Mutating a minibinder against a YHS domain-containing protein

The target was a YHS domain-containing protein from a Verrucomicrobiales bacterium. Its binding site consisted mostly of loops rich in aspartate and glutamate, with some helical residues alongside.

Target sequence: MLPFLLTIYDSFGESFLAMRFSLMLSGLAFSVCFALAQEQKLCPLMIEDEIDSEEYVEYKGKKIFMCCGSCVKKFKKDPDYYVKLTSNLLPQIDKSLLENKVELIGQKFCMVYEDRIISPKSYAHEYNGKKYYFWSTTAVRKFKAKPEFYIERAKKNSNIKKLALKK

The 69-residue starting minibinder: QNIVTILMIKIIQAIGNKEKLRKVKAEVMKKKNKVTEEIMDSGKPSKELIELLITLKILISIINKLLQQ

Co-folded model of the target and the binder:
Amino acid sequence: MLPFLLTIYDSFGESFLAMRFSLMLSGLAFSVCFALAQEQKLCPLMIEDEIDSEEYVEYKGKKIFMCCGSCVKKFKKDPDYYVKLTSNLLPQIDKSLLENKVELIGQKFCMVYEDRIISPKSYAHEYNGKKYYFWSTTAVRKFKAKPEFYIERAKKNSNIKKLALKK
Amino acid sequence: QNIVTILMIKIIQAIGNKEKLRKVKAEVMKKKNKVTEEIMDSGKPSKELIELLITLKILISIINKLLQQ
């Protein structure tokens, strides 16, 4: 792969490289403009779910959309926390609207249902001296039945996410 | 009986009625959440189960568009 790219560069010189650089800059500029104009697409609580334009909460003069009424109710229990944690999904929320006093905990997702965001006010259970957080009482019950399975799974999935982010 | 066919019929029967569409959406969302949980619980979910999840998400998107009419 690399030798082929070097061969192309040597054959066409700076004119070809300048054209490729210009195409990359145009693509980058388009991506930046698109991201700045991009609307909220996903629920900040169930992050794989499409928003519903009629399910929202007013937050500091902005509408924050959810996928369903159940997520609206959960969001209202800890709005400053959810907004701060999921601000990357909320293009209408800039950093000036985030509450400085809110501290993010080390756990982002439910230990059992890993597509669902939790907060410090979510269901909690202590196991071997560590506090874990859950989407529902059903999730707490499943964790209690095989805690080491869910702990190992969460570590494995966290490592995969870290590798994907470095790409 | 095919759950997707049943849900599609319910969506069709609810066209033009936002209250019915909201009830059908809640039902499809509930099934979608159960299928998601089953996928996470299995560790190695079948292709059919993954395709069912995708289909249920498509149905929810259709209902969301119908609610905007």

All structures and binding effects here were computed rather than measured. Each variant was made from, and compared with, the best design so far, which I call the template. A mutation was carried forward only where I say so.

The first mutation was N64L, in binder helix 3, where the asparagine hydrogen-bonded to target E50. The variant was predicted to perform far worse than the template. It could not be placed reliably on the target, perhaps because leucine offers no hydrogen bond donor to a carboxylate.

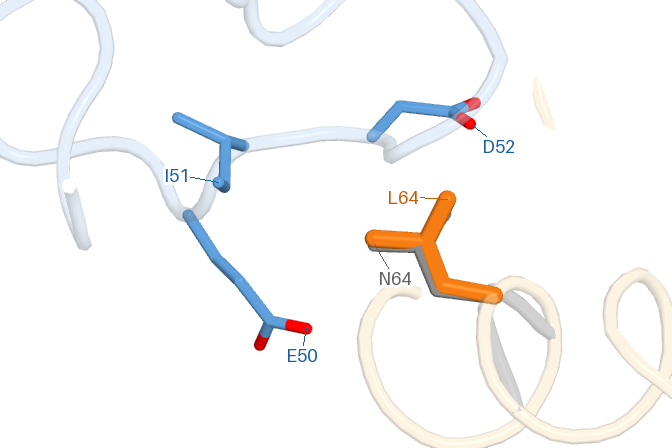
N64L overlaid on the template pose, with the old side chain gray, the new one orange, and target E50, I51 and D52 blue. In every panel, a dashed line is a polar contact in that particular model; the text goes by what most predictions agree on, which may be fewer bonds.

K18M, in helix 2, replaced a lysine that formed a salt bridge with target E54. It was expected to weaken the complex. Methionine made no lasting contact, and although binder D41 now packed against target K142, that apparently did not make up for the lost charge pair.

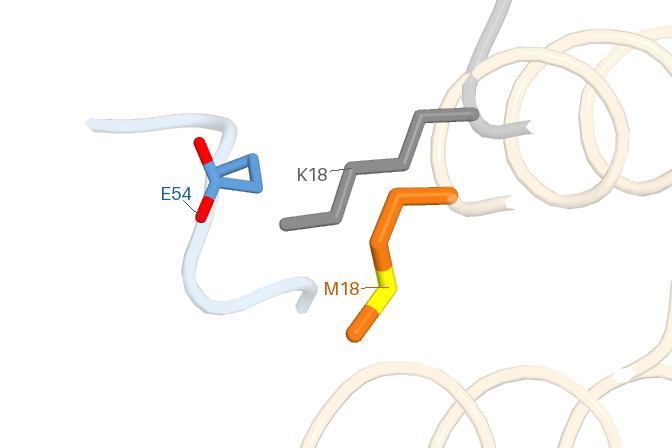
K18M beside target E54.

K32Y exchanged the helix 2 lysine paired with target D49 for an aromatic residue. This yielded a far looser predicted binder, with no dependable binding mode. Tyrosine can donate a hydrogen bond, but that was probably a poor substitute for a positive charge.

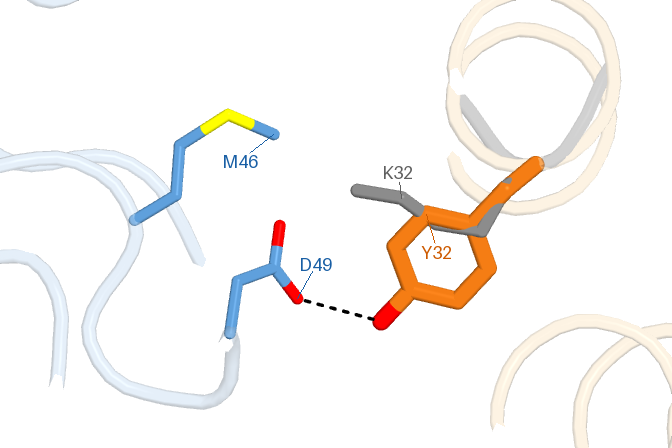
K32Y with target M46 and D49.

R22I changed a helix 2 arginine that formed salt bridges with target D52, E54 and E55 and also lay against E54. In the model, it appeared to disfavor binding strongly. No convincing complex emerged, plausibly because a short, branched hydrocarbon can neither span nor neutralize that acidic cluster.

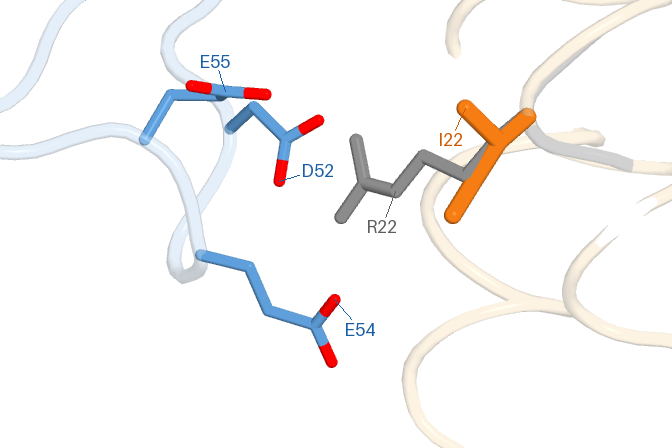
R22I overlaid on the template pose, with target D52, E54 and E55.

K25H, also in helix 2, replaced a lysine that paired with target D52 and hydrogen-bonded to the backbone of target C67. The histidine form performed far worse in the prediction, and its placement was uncertain. Histidine is shorter and mostly neutral, so it likely served neither partner well.

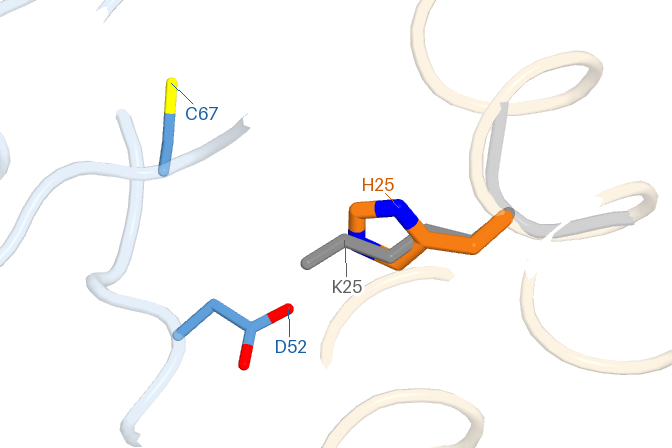
K25H overlaid on the template pose, with target D52 and C67.

L67V shortened a helix 3 leucine that only grazed target D52 and E54. It was expected to leave the complex about as stable as before. Valine just brushed E54. Elsewhere, binder E37 switched its salt bridge from target R116 to K142, and binder N64 settled against target D52. Neither hydrophobic residue seemed to contribute much at position 67.

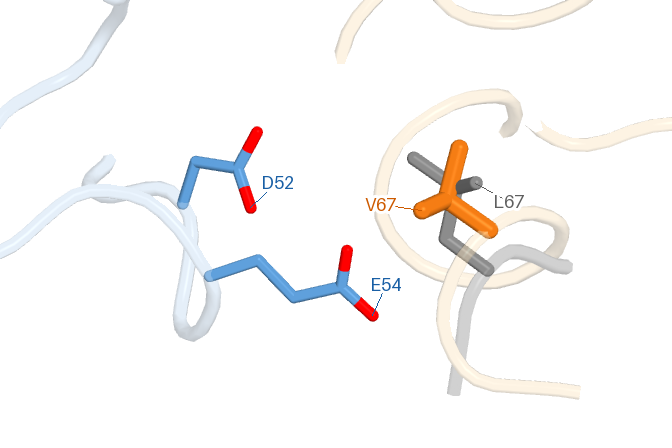
L67V near target D52 and E54.

K57E reversed the charge of a helix 3 lysine that paired with target E48. The computed result was a much looser binder without a reliable docking position. Repulsion from target E48 and neighboring D49 was the likely cause.

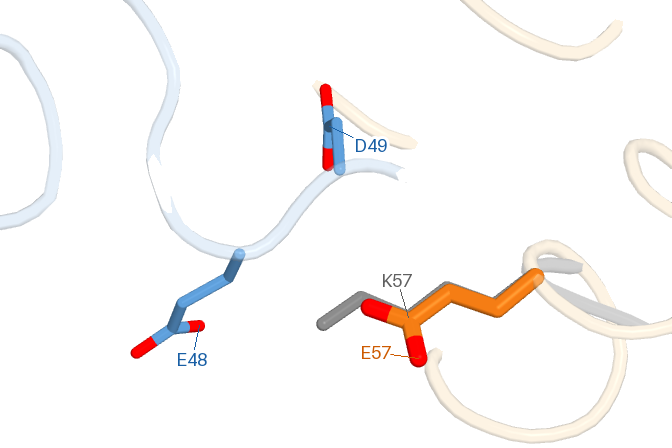
K57E overlaid on the template pose, with target E48 and D49.

M29V altered a helix 2 methionine resting against target C67 and C68. Taken on its own, it appeared to disfavor modelled binding. Valine reached only C68. Binder N33 gained packing with target M46 and a backbone hydrogen bond to target R116, and binder K57 paired with target D49, but methionine's longer reach may have been worth more.

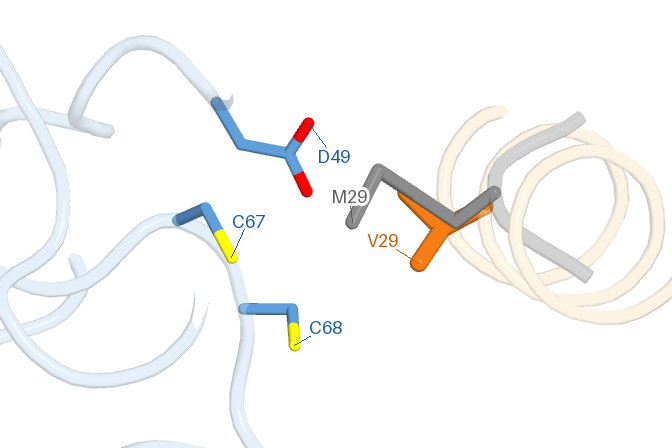
M29V with target D49, C67 and C68.

K32L put an aliphatic residue in place of the lysine paired with target D49. The leucine form was predicted to perform far worse than the template. It had no trustworthy pose, suggesting that hydrocarbon bulk could not stand in for lysine's charged tip.

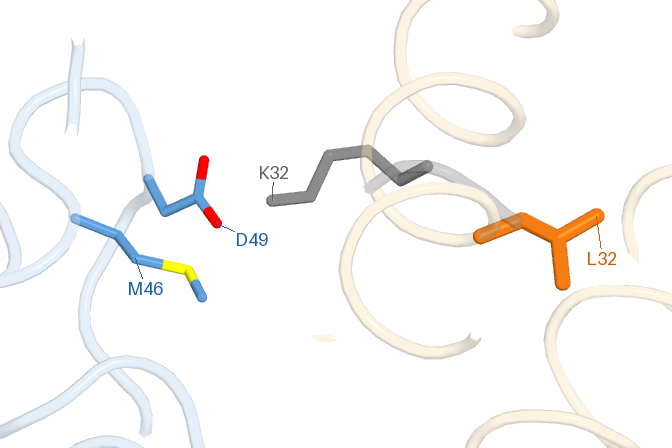
K32L with target M46 and D49.

K32H offered target D49 a polar ring in place of the same lysine. It was expected to weaken the complex greatly, and the binding geometry was unresolved. Together with tyrosine and leucine, histidine pointed to a need for a full positive charge here.

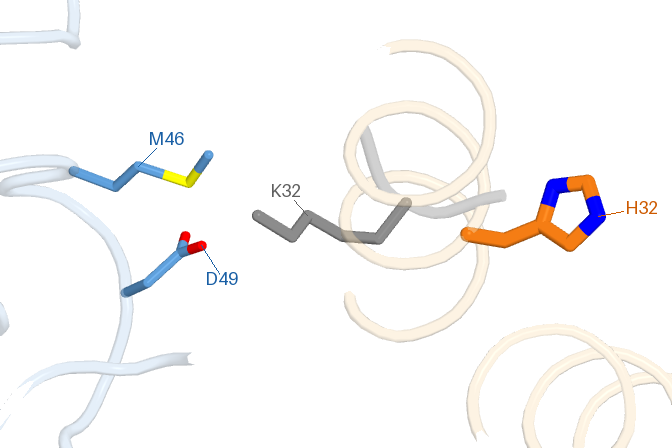
K32H with target M46 and D49.

M40D replaced a helix 2 methionine that lay against target Y113, E114 and D115 while its backbone hydrogen-bonded to target R153. It yielded a far looser binder in the calculation. The backbone bond survived, but the packing was gone and the new carboxylate sat close to D115, which probably repelled it.

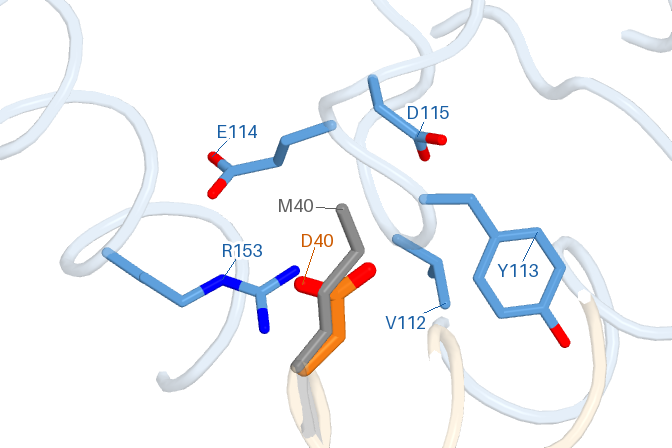
M40D among target V112, Y113, E114, D115 and R153.

K25F put a phenyl ring where lysine had engaged target D52 and the C67 backbone. Computationally, it appeared to disfavor binding heavily. No clear pose was found, consistent with a bulky side chain that carries neither charge nor donor.

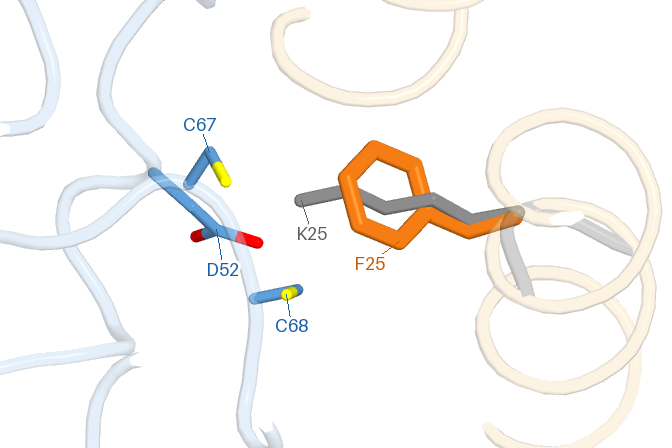
K25F overlaid on the template pose, with target D52, C67 and C68.

K25M exchanged that same partner of target D52 and C67 for a flexible, unbranched residue. Its predicted performance was far below the template's, again without a settled pose. Methionine approximates lysine's shape, so the charged amino group was probably what all three replacements lacked.

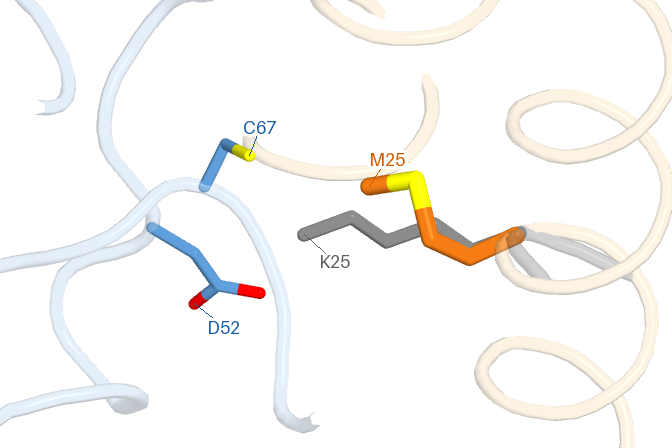
K25M overlaid on the template pose, with target D52 and C67.

L67K replaced the leucine that skimmed target D52 and E54. It was expected to strengthen the complex and became the new template. Lysine formed salt bridges with both acids and packed along E54, which likely explained the gain. Binder E37 also paired with target K142 and binder N64 packed against D52, while binder R22 lost D52 and binder M29 lost target C67.

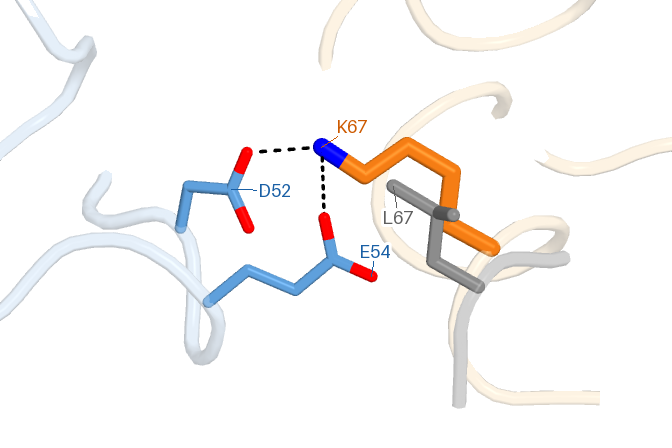
L67K with target D52 and E54.

N64D, made with K67 in place, changed the asparagine that hydrogen-bonded to target E50 and now leaned on D52. It gave a far looser predicted binder. Aspartate put a negative charge beside D52 and, like leucine earlier, lacked a donor for E50, and both probably mattered. The binder also lost its E37 and D41 salt bridges to target K142 and R153, respectively, and its M40 packing with target E114. New contacts from binder M29 to target C67, and from binder N33 to target M46 and R116, did not appear to compensate.

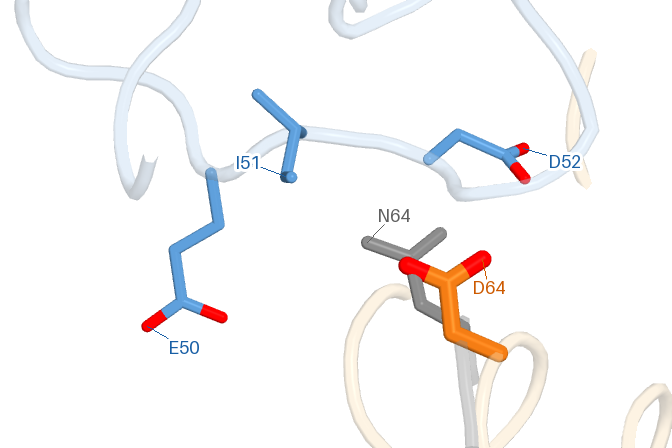
N64D with target E50, I51 and D52.

K57R swapped one basic residue for another where lysine held target E48 through a salt bridge and a hydrogen bond to its backbone. The mutation appeared roughly binding-neutral in the model, so lysine stayed. Arginine bridged target E48 and D49, while binder M40 slipped off target D115. Either positive side chain seemed adequate.

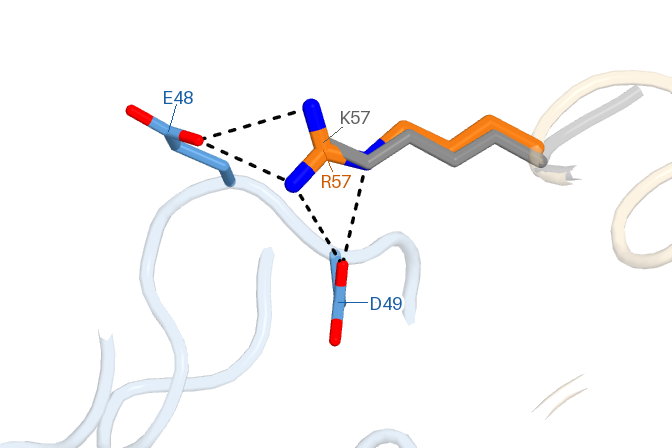
K57R with target E48 and D49.

K57E was then made in the K67 template, replacing the lysine bound to the side chain and backbone of target E48. The glutamate form was predicted to perform far worse. It lay near the like charge of target D49, and the binder shifted, with its K18 picking up target E54. The extra lysine at 67 apparently could not offset local repulsion.

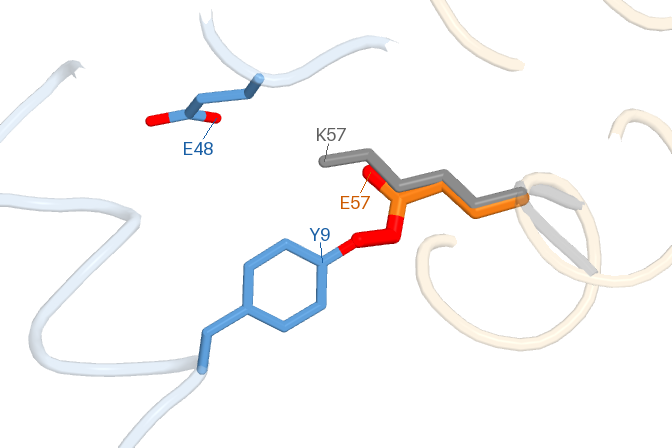
K57E with target Y9 and E48, the old binder overlaid on the new pose.

K67S put a small polar residue where lysine bridged target D52 and E54. It was expected to weaken the complex. Serine hardly reached E54, and binder R22 lost its own salt bridge to that residue. Considered alongside leucine and valine, this suggested that position 67 benefited from charge and reach, and that polarity alone was not enough.

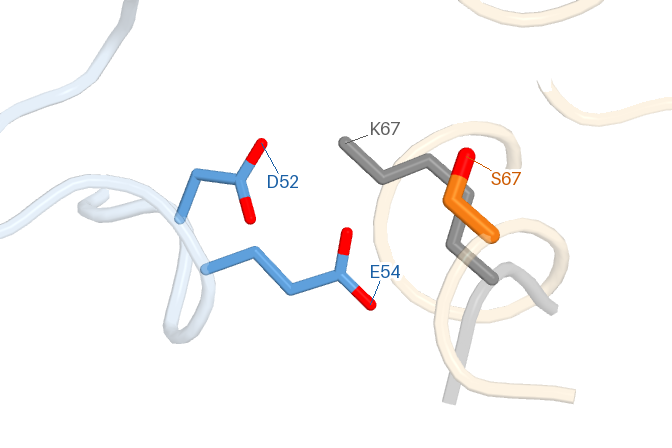
K67S with target D52 and E54.

M40Q replaced the methionine that, in this template, rested against target E114 and D115. It yielded a tighter predicted binder and was kept. Glutamine retained the packing with E114 and hydrogen-bonded to that residue's backbone and to D115, while its own backbone bonded to target R153. A neutral amide of about methionine's length probably suited this loop because it could donate hydrogen bonds where aspartate had brought a like charge.

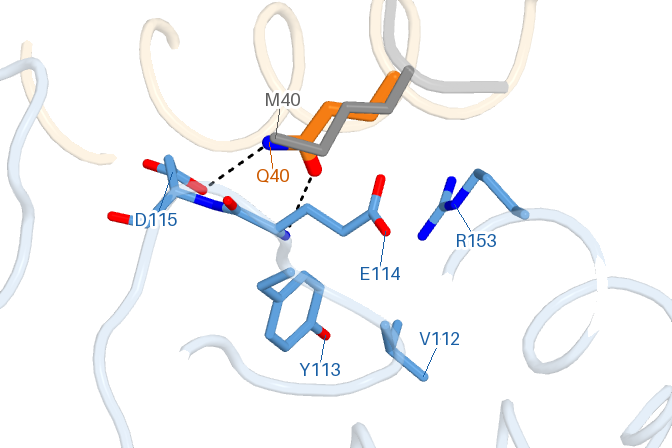
M40Q among target V112, Y113, E114, D115 and R153.

The best design overall carried L67K and M40Q. It was predicted to bind far better than the start, with a confidently modelled interface.

Final sequence: QNIVTILMIKIIQAIGNKEKLRKVKAEVMKKKNKVTEEIQDSGKPSKELIELLITLKILISIINKLKQQ

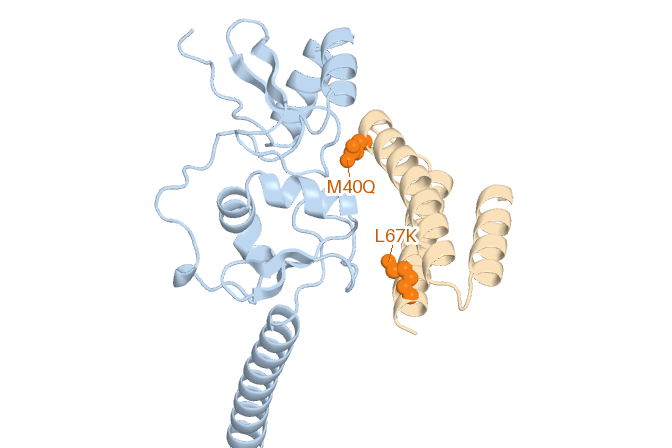
The final complex, with the target pale blue, the binder pale orange, and the L67K and M40Q side chains as orange spheres.

For this target, the predictions favored long, positive side chains facing the acidic loop: binder R22 at target E54, K25 at target D52 and the C67 backbone, K32 at target D49, K67 at target D52 and E54, and lysine or arginine at binder position 57 near target E48. Binder K18 appeared to help the starting design, although it made no steady contact in the final one.

They also favored neutral amides, with binder N64 against target E50 and binder Q40 against target E114 and D115, and preferred methionine to valine at binder position 29 beside target C68. Binder E37, D41, S61 and Q68 made polar contacts with target K142, R153, E50 and S53, respectively, but were never varied. The changes to avoid, going by the predictions, were acidic residues at binder positions 40, 57 and 64, a hydrophobic replacement for N64, and uncharged substitutes for the basic residues facing the loop.